# Side-chain swaps in a minibinder for a receptor serine/threonine kinase

The target is a eumetazoan receptor protein serine/threonine kinase.

Target sequence: MAPEVLDNALDCRNFAAFKMADMYSFGLVLWEITRRCISDETGLSEEHQVPYFEMLPVDPSFEEVKEVVLTENRRPLVPSRWYKDKPLQTMAKLMTGCWVSHPAARLKALRVQKTLNKLKKAMEFTDKQHKLPRFSAKPRYSV

Starting binder: GRSLVEAYAEAKMAFRMFAEALEERLRSGGDSEEVRREVSREILLYAIDVALEAIEEVLREEEEEDERRRS

Here is the predicted structure of the unmutated complex.
Amino acid sequence: MAPEVLDNALDCRNFAAFKMADMYSFGLVLWEITRRCISDETGLSEEHQVPYFEMLPVDPSFEEVKEVVLTENRRPLVPSRWYKDKPLQTMAKLMTGCWVSHPAARLKALRVQKTLNKLKKAMEFTDKQHKLPRFSAKPRYSV
Amino acid sequence: GRSLVEAYAEAKMAFRMFAEALEERLRSGGDSEEVRREVSREILLYAIDVALEAIEEVLREEEEEDERRRS
């Protein structure tokens, strides 16, 4: 839950504030998926975990979440190994820019998209051989 | 059509299933440096695609709201 929502600063009629809360949540998603990405050098990754697992119990109360996220201004731990791998470093910079506490200071969605596309293209340049098929999220519509 | 919360949840689930399958491939038979690099690259490429789908949903919602404000 974004800090400004926890603080009751979010006005229901302030749609721009809702959009900035979406960027905070996106940063948490990015953190979750990046944990499972493997470094070329080590072959290591982190176990799947939910954001804030180091600081909060399972099924935390609203007040417990508020204390960690808003009052203590804590964020999920970014492993040092991510900064040693250029693609993972890019992911780390995106997530940390998405979850800064002030909503107006967060990265904008368009900038995030452009950065991700650039990273994808750089990696696909080296991916000329046949690889495992990418996961398809959409059902087939043709017969 | 679906909410952003649902889109994020779907993306995370699909990624977890994909990553786990590729890690199993690494554990079960392909412990060479070449297999490790290939598995690493494939997992990261899929993570990027998942992130792109999620951010594109955010952008779609922003465009829809902008159009409503002009009507």

Every structure and binding outcome here is computed by a model, and none has been measured.

## 1. If p.Ser40Ala were built, would it beat the starting binder, our first incumbent?

Prediction: Probably not; they'd be even. Ser40, on the binder's second helix, hydrogen-bonds to target Asp40 and the backbone of target Ile38. Alanine has no hydroxyl and keeps only the packing against Ile38, so those bonds to the target's loop appear dispensable. Serine stays.

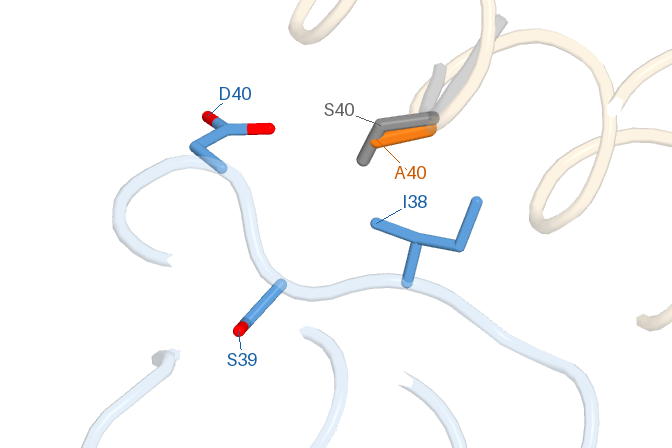
The p.Ser40Ala swap beside target Ile38, Ser39 and Asp40, with the old side chain gray, the new one orange and target residues blue. Each close-up shows one of several predicted models, with close polar atoms joined by dashes; the text goes by what most predictions agree on, which may be fewer bonds.

## 2. Is the variant with p.Phe15Leu, p.Tyr46Phe and p.Ala47Gln a tighter or looser binder than the incumbent?

Prediction: Looser. On the first helix, Leu15 keeps phenylalanine's contact with target Ile33 but loses target Arg36. On the second, position 46 stops grazing target Phe135, while Gln47 stays against Ile33 and adds a hydrogen bond to target Thr34. The binder also shifts, perhaps to accommodate the larger glutamine, though no swap can be blamed individually.

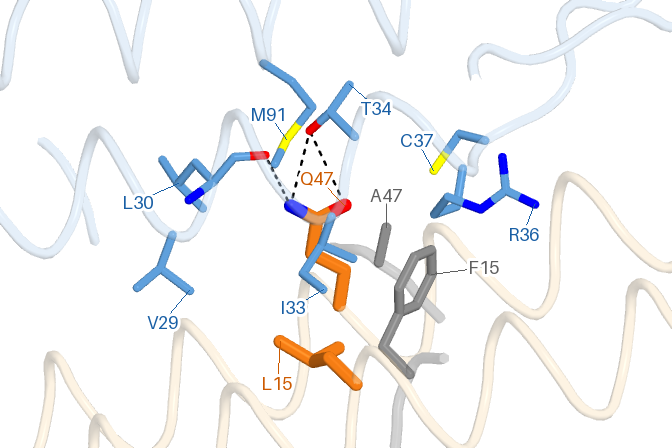
The p.Ala47Gln and p.Phe15Leu swaps near target Ile33, Thr34 and Arg36.

## 3. Is p.Val39Met predicted to be the better binder?

Prediction: No, comparable. The binder's Val39 only brushes target Ile38, and the longer methionine packs against it properly. However, binder Ile43 loses its own contact with Ile38, so the swap may simply redistribute the packing.

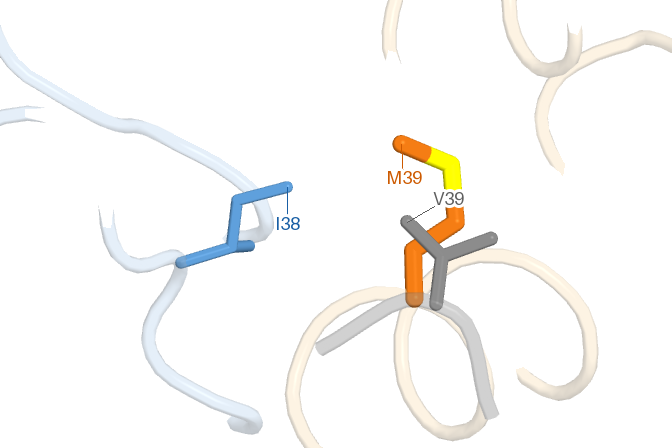
The p.Val39Met swap beside target Ile38.

## 4. How would a binder carrying p.Arg16Leu, p.Arg36Leu and p.Ala51Lys fare against the incumbent?

Prediction: Likely far worse. The model cannot place this variant reliably, so only the old contacts offer clues. Binder Arg16 rests on target His48, binder Arg36 hydrogen-bonds to the backbone of target Asp40, and Ala51 faces target Phe26 and Leu116. Burying a charged lysine against that greasy surface is a plausible cause, but losing the arginines could matter too.

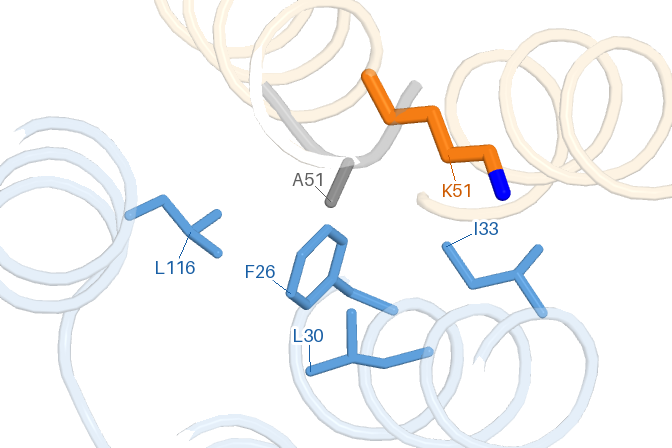
The p.Ala51Lys swap, laid onto the incumbent's pose, near target Phe26, Leu30, Ile33 and Leu116.

## 5. How does p.Tyr8Gln look for binding?

Prediction: Unremarkable, with binding unchanged. Tyr8, on the binder's first helix, lies across target Ser25, Phe26 and Val29 and hydrogen-bonds to the backbone of target Asp22. Glutamine retains only Val29. The contacts don't explain why giving up so much costs so little.

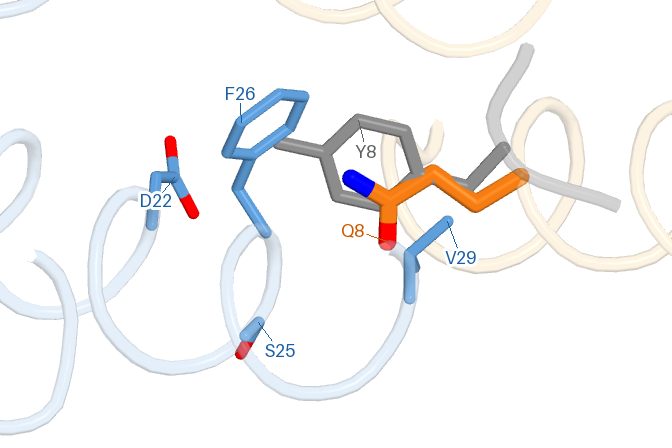
The p.Tyr8Gln swap near target Asp22, Ser25, Phe26 and Val29.

## 6. Is the variant with p.Lys12Asp, p.Glu42Asn and p.Asp49Met an upgrade for binding?

Prediction: No, it's a downgrade. Binder Lys12 forms a salt bridge with target Glu32, whereas aspartate puts one negative charge beside another. Met49 touches target Lys120 but cannot keep aspartate's salt bridge to it, and Asn42 gains a contact with target Leu132. Poorer charge pairing probably explains the decline, although the swaps are not tested separately.

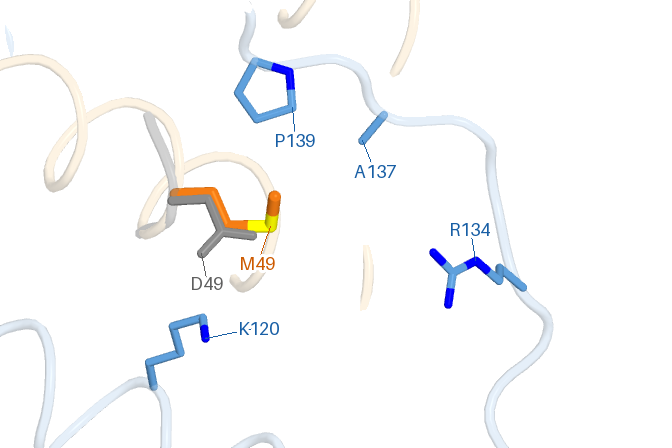
The p.Asp49Met swap near target Lys120, Arg134, Ala137 and Pro139.

## 7. If built, would the variant with p.Arg25Ala, p.Ala47Glu and p.Ala51Gly beat the incumbent?

Prediction: Probably not; it would fall short. Binder position 25 makes no lasting contact either way. Glu47 hydrogen-bonds to target Thr34 but brings a charge against the hydrophobic target Ile33 and Met91. Gly51 all but loses alanine's packing on target Phe26 and Leu116, and glycine tends to destabilize helices. Either of these last two swaps could be responsible.

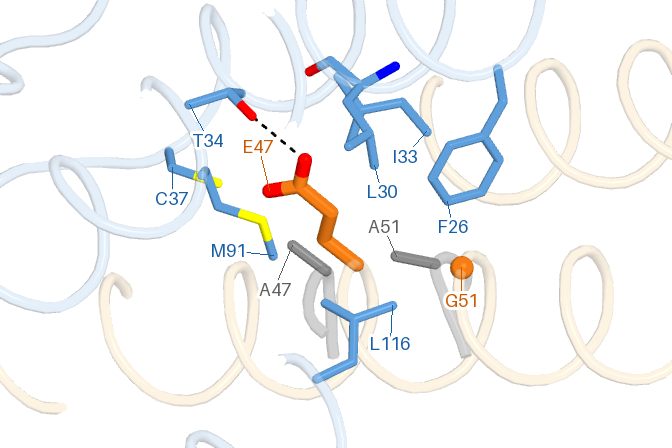
The p.Ala47Glu and p.Ala51Gly swaps near target Phe26, Ile33, Thr34, Met91 and Leu116.

## 8. Does p.Glu53Ser make a tighter or looser binder than the incumbent?

Prediction: Neither; the expected affinity matches. Position 53 is on the binder's second helix, but neither glutamate nor serine engages the target consistently. Removing the charge presumably leaves the interface undisturbed.

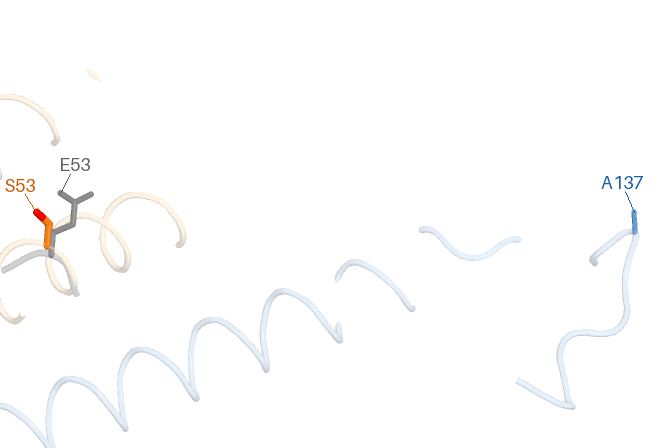
The p.Glu53Ser swap, with target Ala137 drawn.

## 9. Is p.Glu65Met predicted to bind better?

Prediction: No, about the same. Near the far end of the binder's second helix, Glu65 skims target Phe15 and Lys19. Methionine settles against that phenylalanine, a good chemical match, but perhaps too peripheral to matter.

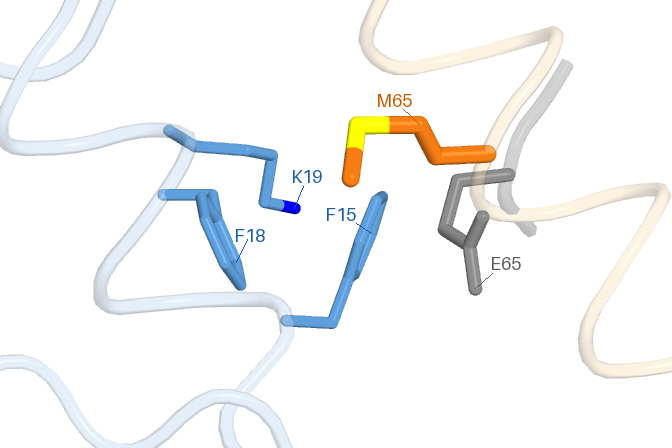
The p.Glu65Met swap near target Phe15, Phe18 and Lys19.

## 10. How would a binder carrying p.Glu23Leu, p.Arg25Gln and p.Leu59Ile fare against the incumbent?

Prediction: Likely better. Position 23, on the first helix, trades a salt bridge with target Arg36 for hydrophobic packing on target Ile38, while binder Glu20 takes over the bridge. Gln25 just reaches target Phe135. Ile59 covers target Ala109, Leu110 and Gln113, as leucine did.

Adding packing while preserving a charge pair may be the benefit, but credit belongs to the set. All three swaps carry forward into the new incumbent.

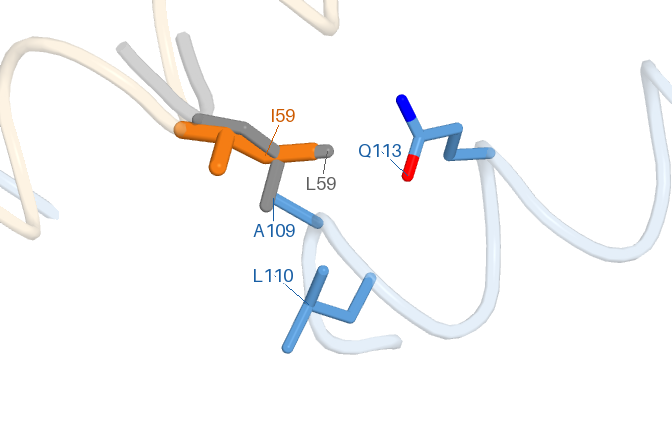
The p.Leu59Ile swap against target Ala109, Leu110 and Gln113.

## 11. How do p.Glu6Ile, p.Tyr8Thr and p.Arg69Ile together look for binding?

Prediction: Unremarkable, with no real change. Binder position 6 stays out of the interface, and Ile69 drops arginine's contact with target Phe15. Thr8 gives up tyrosine's hydrogen bond and packing, keeping only a glancing touch on target Val29. As with glutamine there, the aromatic ring seems optional. The incumbent stands.

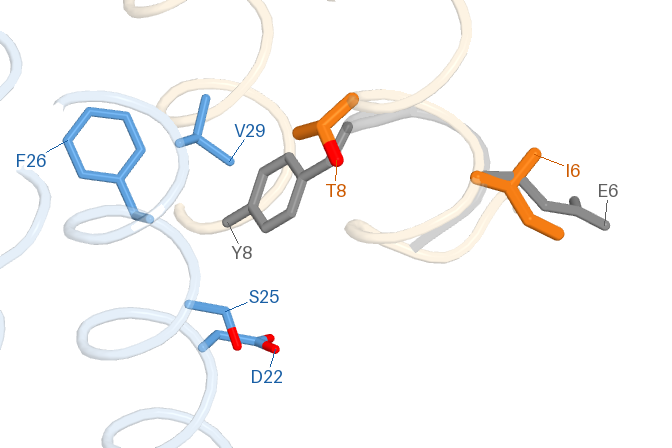
The p.Tyr8Thr and p.Glu6Ile swaps, with target Asp22, Ser25, Phe26 and Val29.

## 12. Is p.Ala51Leu an upgrade over the incumbent for binding?

Prediction: Yes, it's an upgrade. In the middle of the binder's second helix, Ala51 touches target Phe26 and Leu116. Leucine gives up Leu116 but keeps Phe26 and reaches target Leu30, Ile33 and Met91.

Here a single swap earns the credit, probably by filling a hydrophobic pocket that alanine left partly empty. That reading also fits the earlier losing variants, which included a charged lysine or a glycine here. Leu51 joins the incumbent.

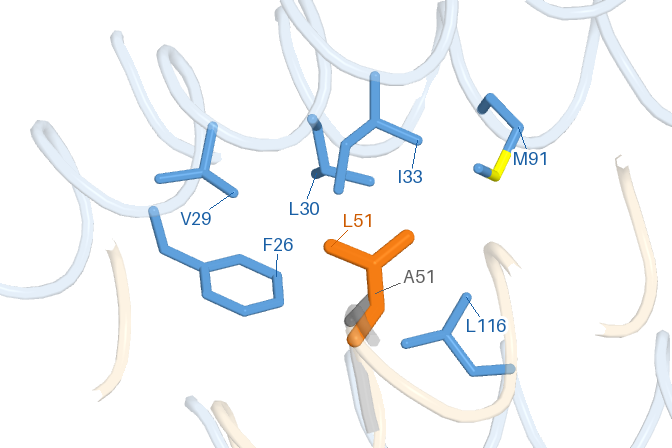
The p.Ala51Leu swap among target Phe26, Leu30, Ile33, Met91 and Leu116.

## 13. If p.Leu45Met were built, would it beat the incumbent?

Prediction: Probably not; they'd be level. Binder Leu45 rests on target Met123, and methionine extends the contact to target Lys120 and Glu124. Those charged neighbors probably offer little extra hydrophobic surface to bury.

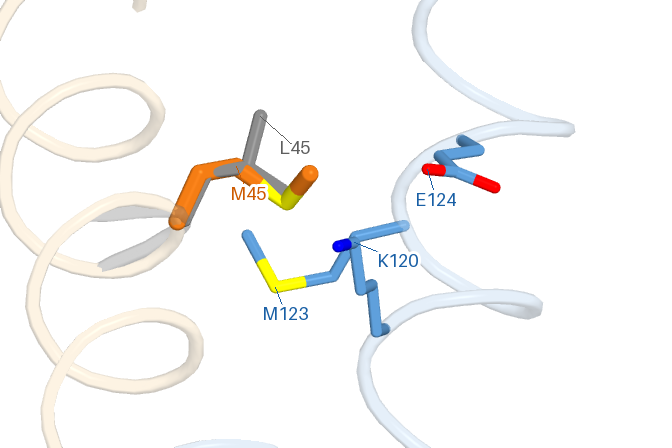
The p.Leu45Met swap near target Lys120, Met123 and Glu124.

## 14. Is p.Phe15Ala a tighter or looser binder than the incumbent?

Prediction: Neither; the modelled affinity holds. The binder's Phe15 spans target Ile33, Arg36 and Cys37, while alanine touches only Ile33. This design apparently manages without the ring, which hints that leucine here was not the main problem in variant 2. Phenylalanine stays.

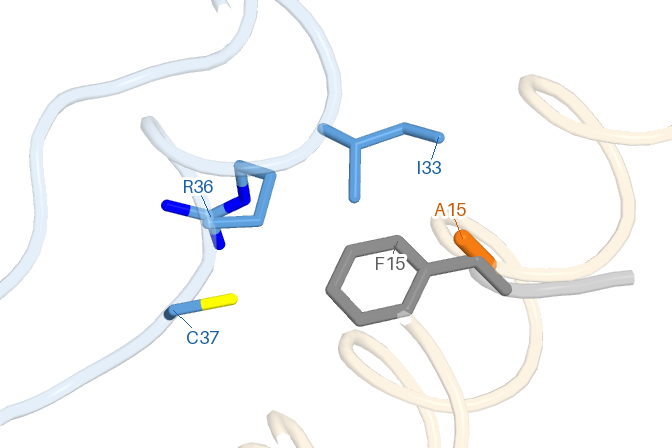
The p.Phe15Ala swap near target Ile33, Arg36 and Cys37.

## 15. Is the variant with p.Arg37Tyr, p.Val39Thr and p.Ile48Thr predicted to be the better binder?

Prediction: No, comparable. All three swaps lie on the second helix. Tyr37 keeps arginine's contact with target Asp40, reaches target His130 and hydrogen-bonds to target Asp127. Thr39 keeps target Ile38 but loses Phe135, and Thr48 keeps target Leu116 and Lys120 but loses Leu119. The polar gain may offset the lost packing, or each effect may be small.

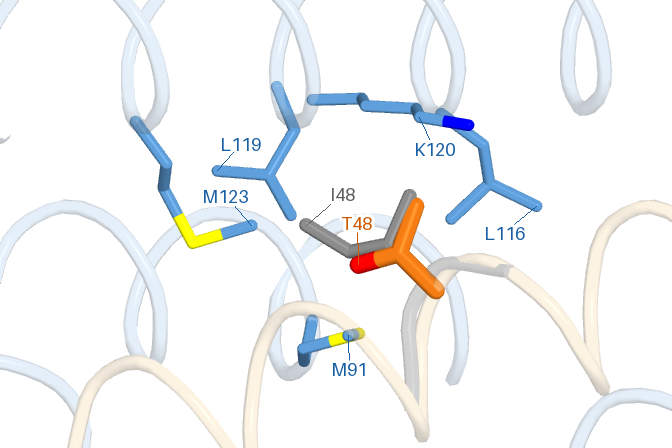
The p.Ile48Thr swap near target Leu116, Leu119 and Lys120.

## 16. How would a binder carrying p.Asp49Asn fare against the incumbent?

Prediction: Likely on par. Binder Asp49 forms a salt bridge with target Lys120, and the neutral, similarly shaped asparagine replaces it with a hydrogen bond. A polar partner seems sufficient. The methionine in variant 6 could offer neither interaction, though other swaps accompanied it.

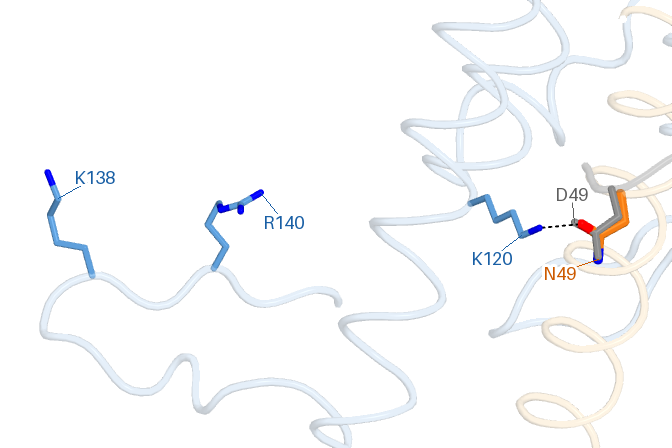
The p.Asp49Asn swap, with target Lys120, Lys138 and Arg140.

## 17. How does p.Val5Pro look for binding?

Prediction: Unremarkable, with binding unchanged. Neither residue makes sustained contact with the target. Proline usually disrupts helices, but so near the start of the binder's first helix it probably has little to break.

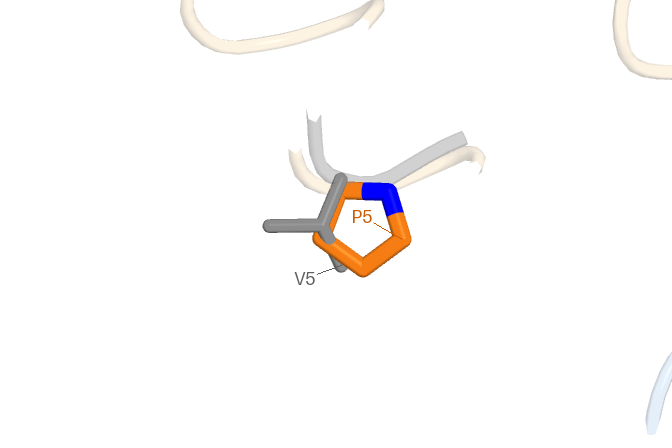
The p.Val5Pro swap, with no target residue close enough to draw.

## What this target wants from a binder

The best design is variant 12, which carries p.Glu23Leu, p.Arg25Gln, p.Ala51Leu and p.Leu59Ile. It is predicted to bind better than the starting design, with a confidently modelled interface.

Final binder: GRSLVEAYAEAKMAFRMFAEALLEQLRSGGDSEEVRREVSREILLYAIDVLLEAIEEVIREEEEEDERRRS

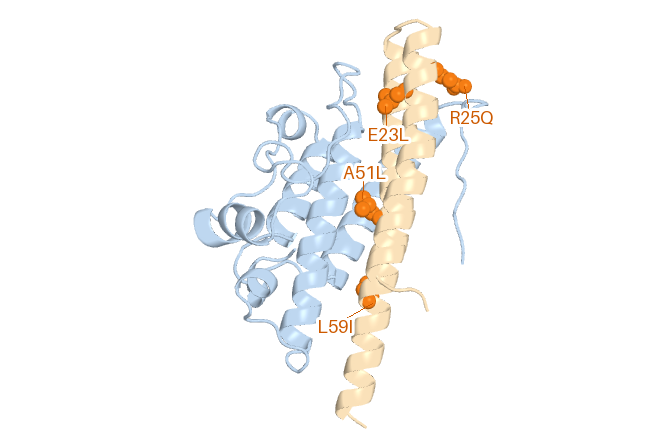
The final complex, with the target pale blue, the binder pale orange and side chains that differ from the start as orange spheres.

The predictions favor a hydrophobic stripe along the binder's second helix. The clearest preference is at position 51, for a nonpolar side chain as large as leucine against target Phe26, Leu30, Ile33 and Met91. Binder Leu44, Ile48, Leu52, Ile55 and Ile59 continue the stripe, although positions 44, 52 and 55 are never varied and 48 tolerates threonine alongside other swaps.

Around that core, the favored design places binder Leu23 on target Ile38 and pairs binder Lys12 with target Glu32 and binder Glu20 with target Arg36. Either aspartate or asparagine at binder position 49 suits target Lys120. The rings at binder positions 8 and 15 appear individually replaceable, and extra packing from methionine at 39, 45 or 65 brings no predicted gain.

The predictions argue against lysine or glycine at binder position 51, glutamine or glutamate at 47, an acid at 12, and losing Arg16 and Arg36 together. Each of these appears only alongside other swaps, so they are suspects rather than isolated causes.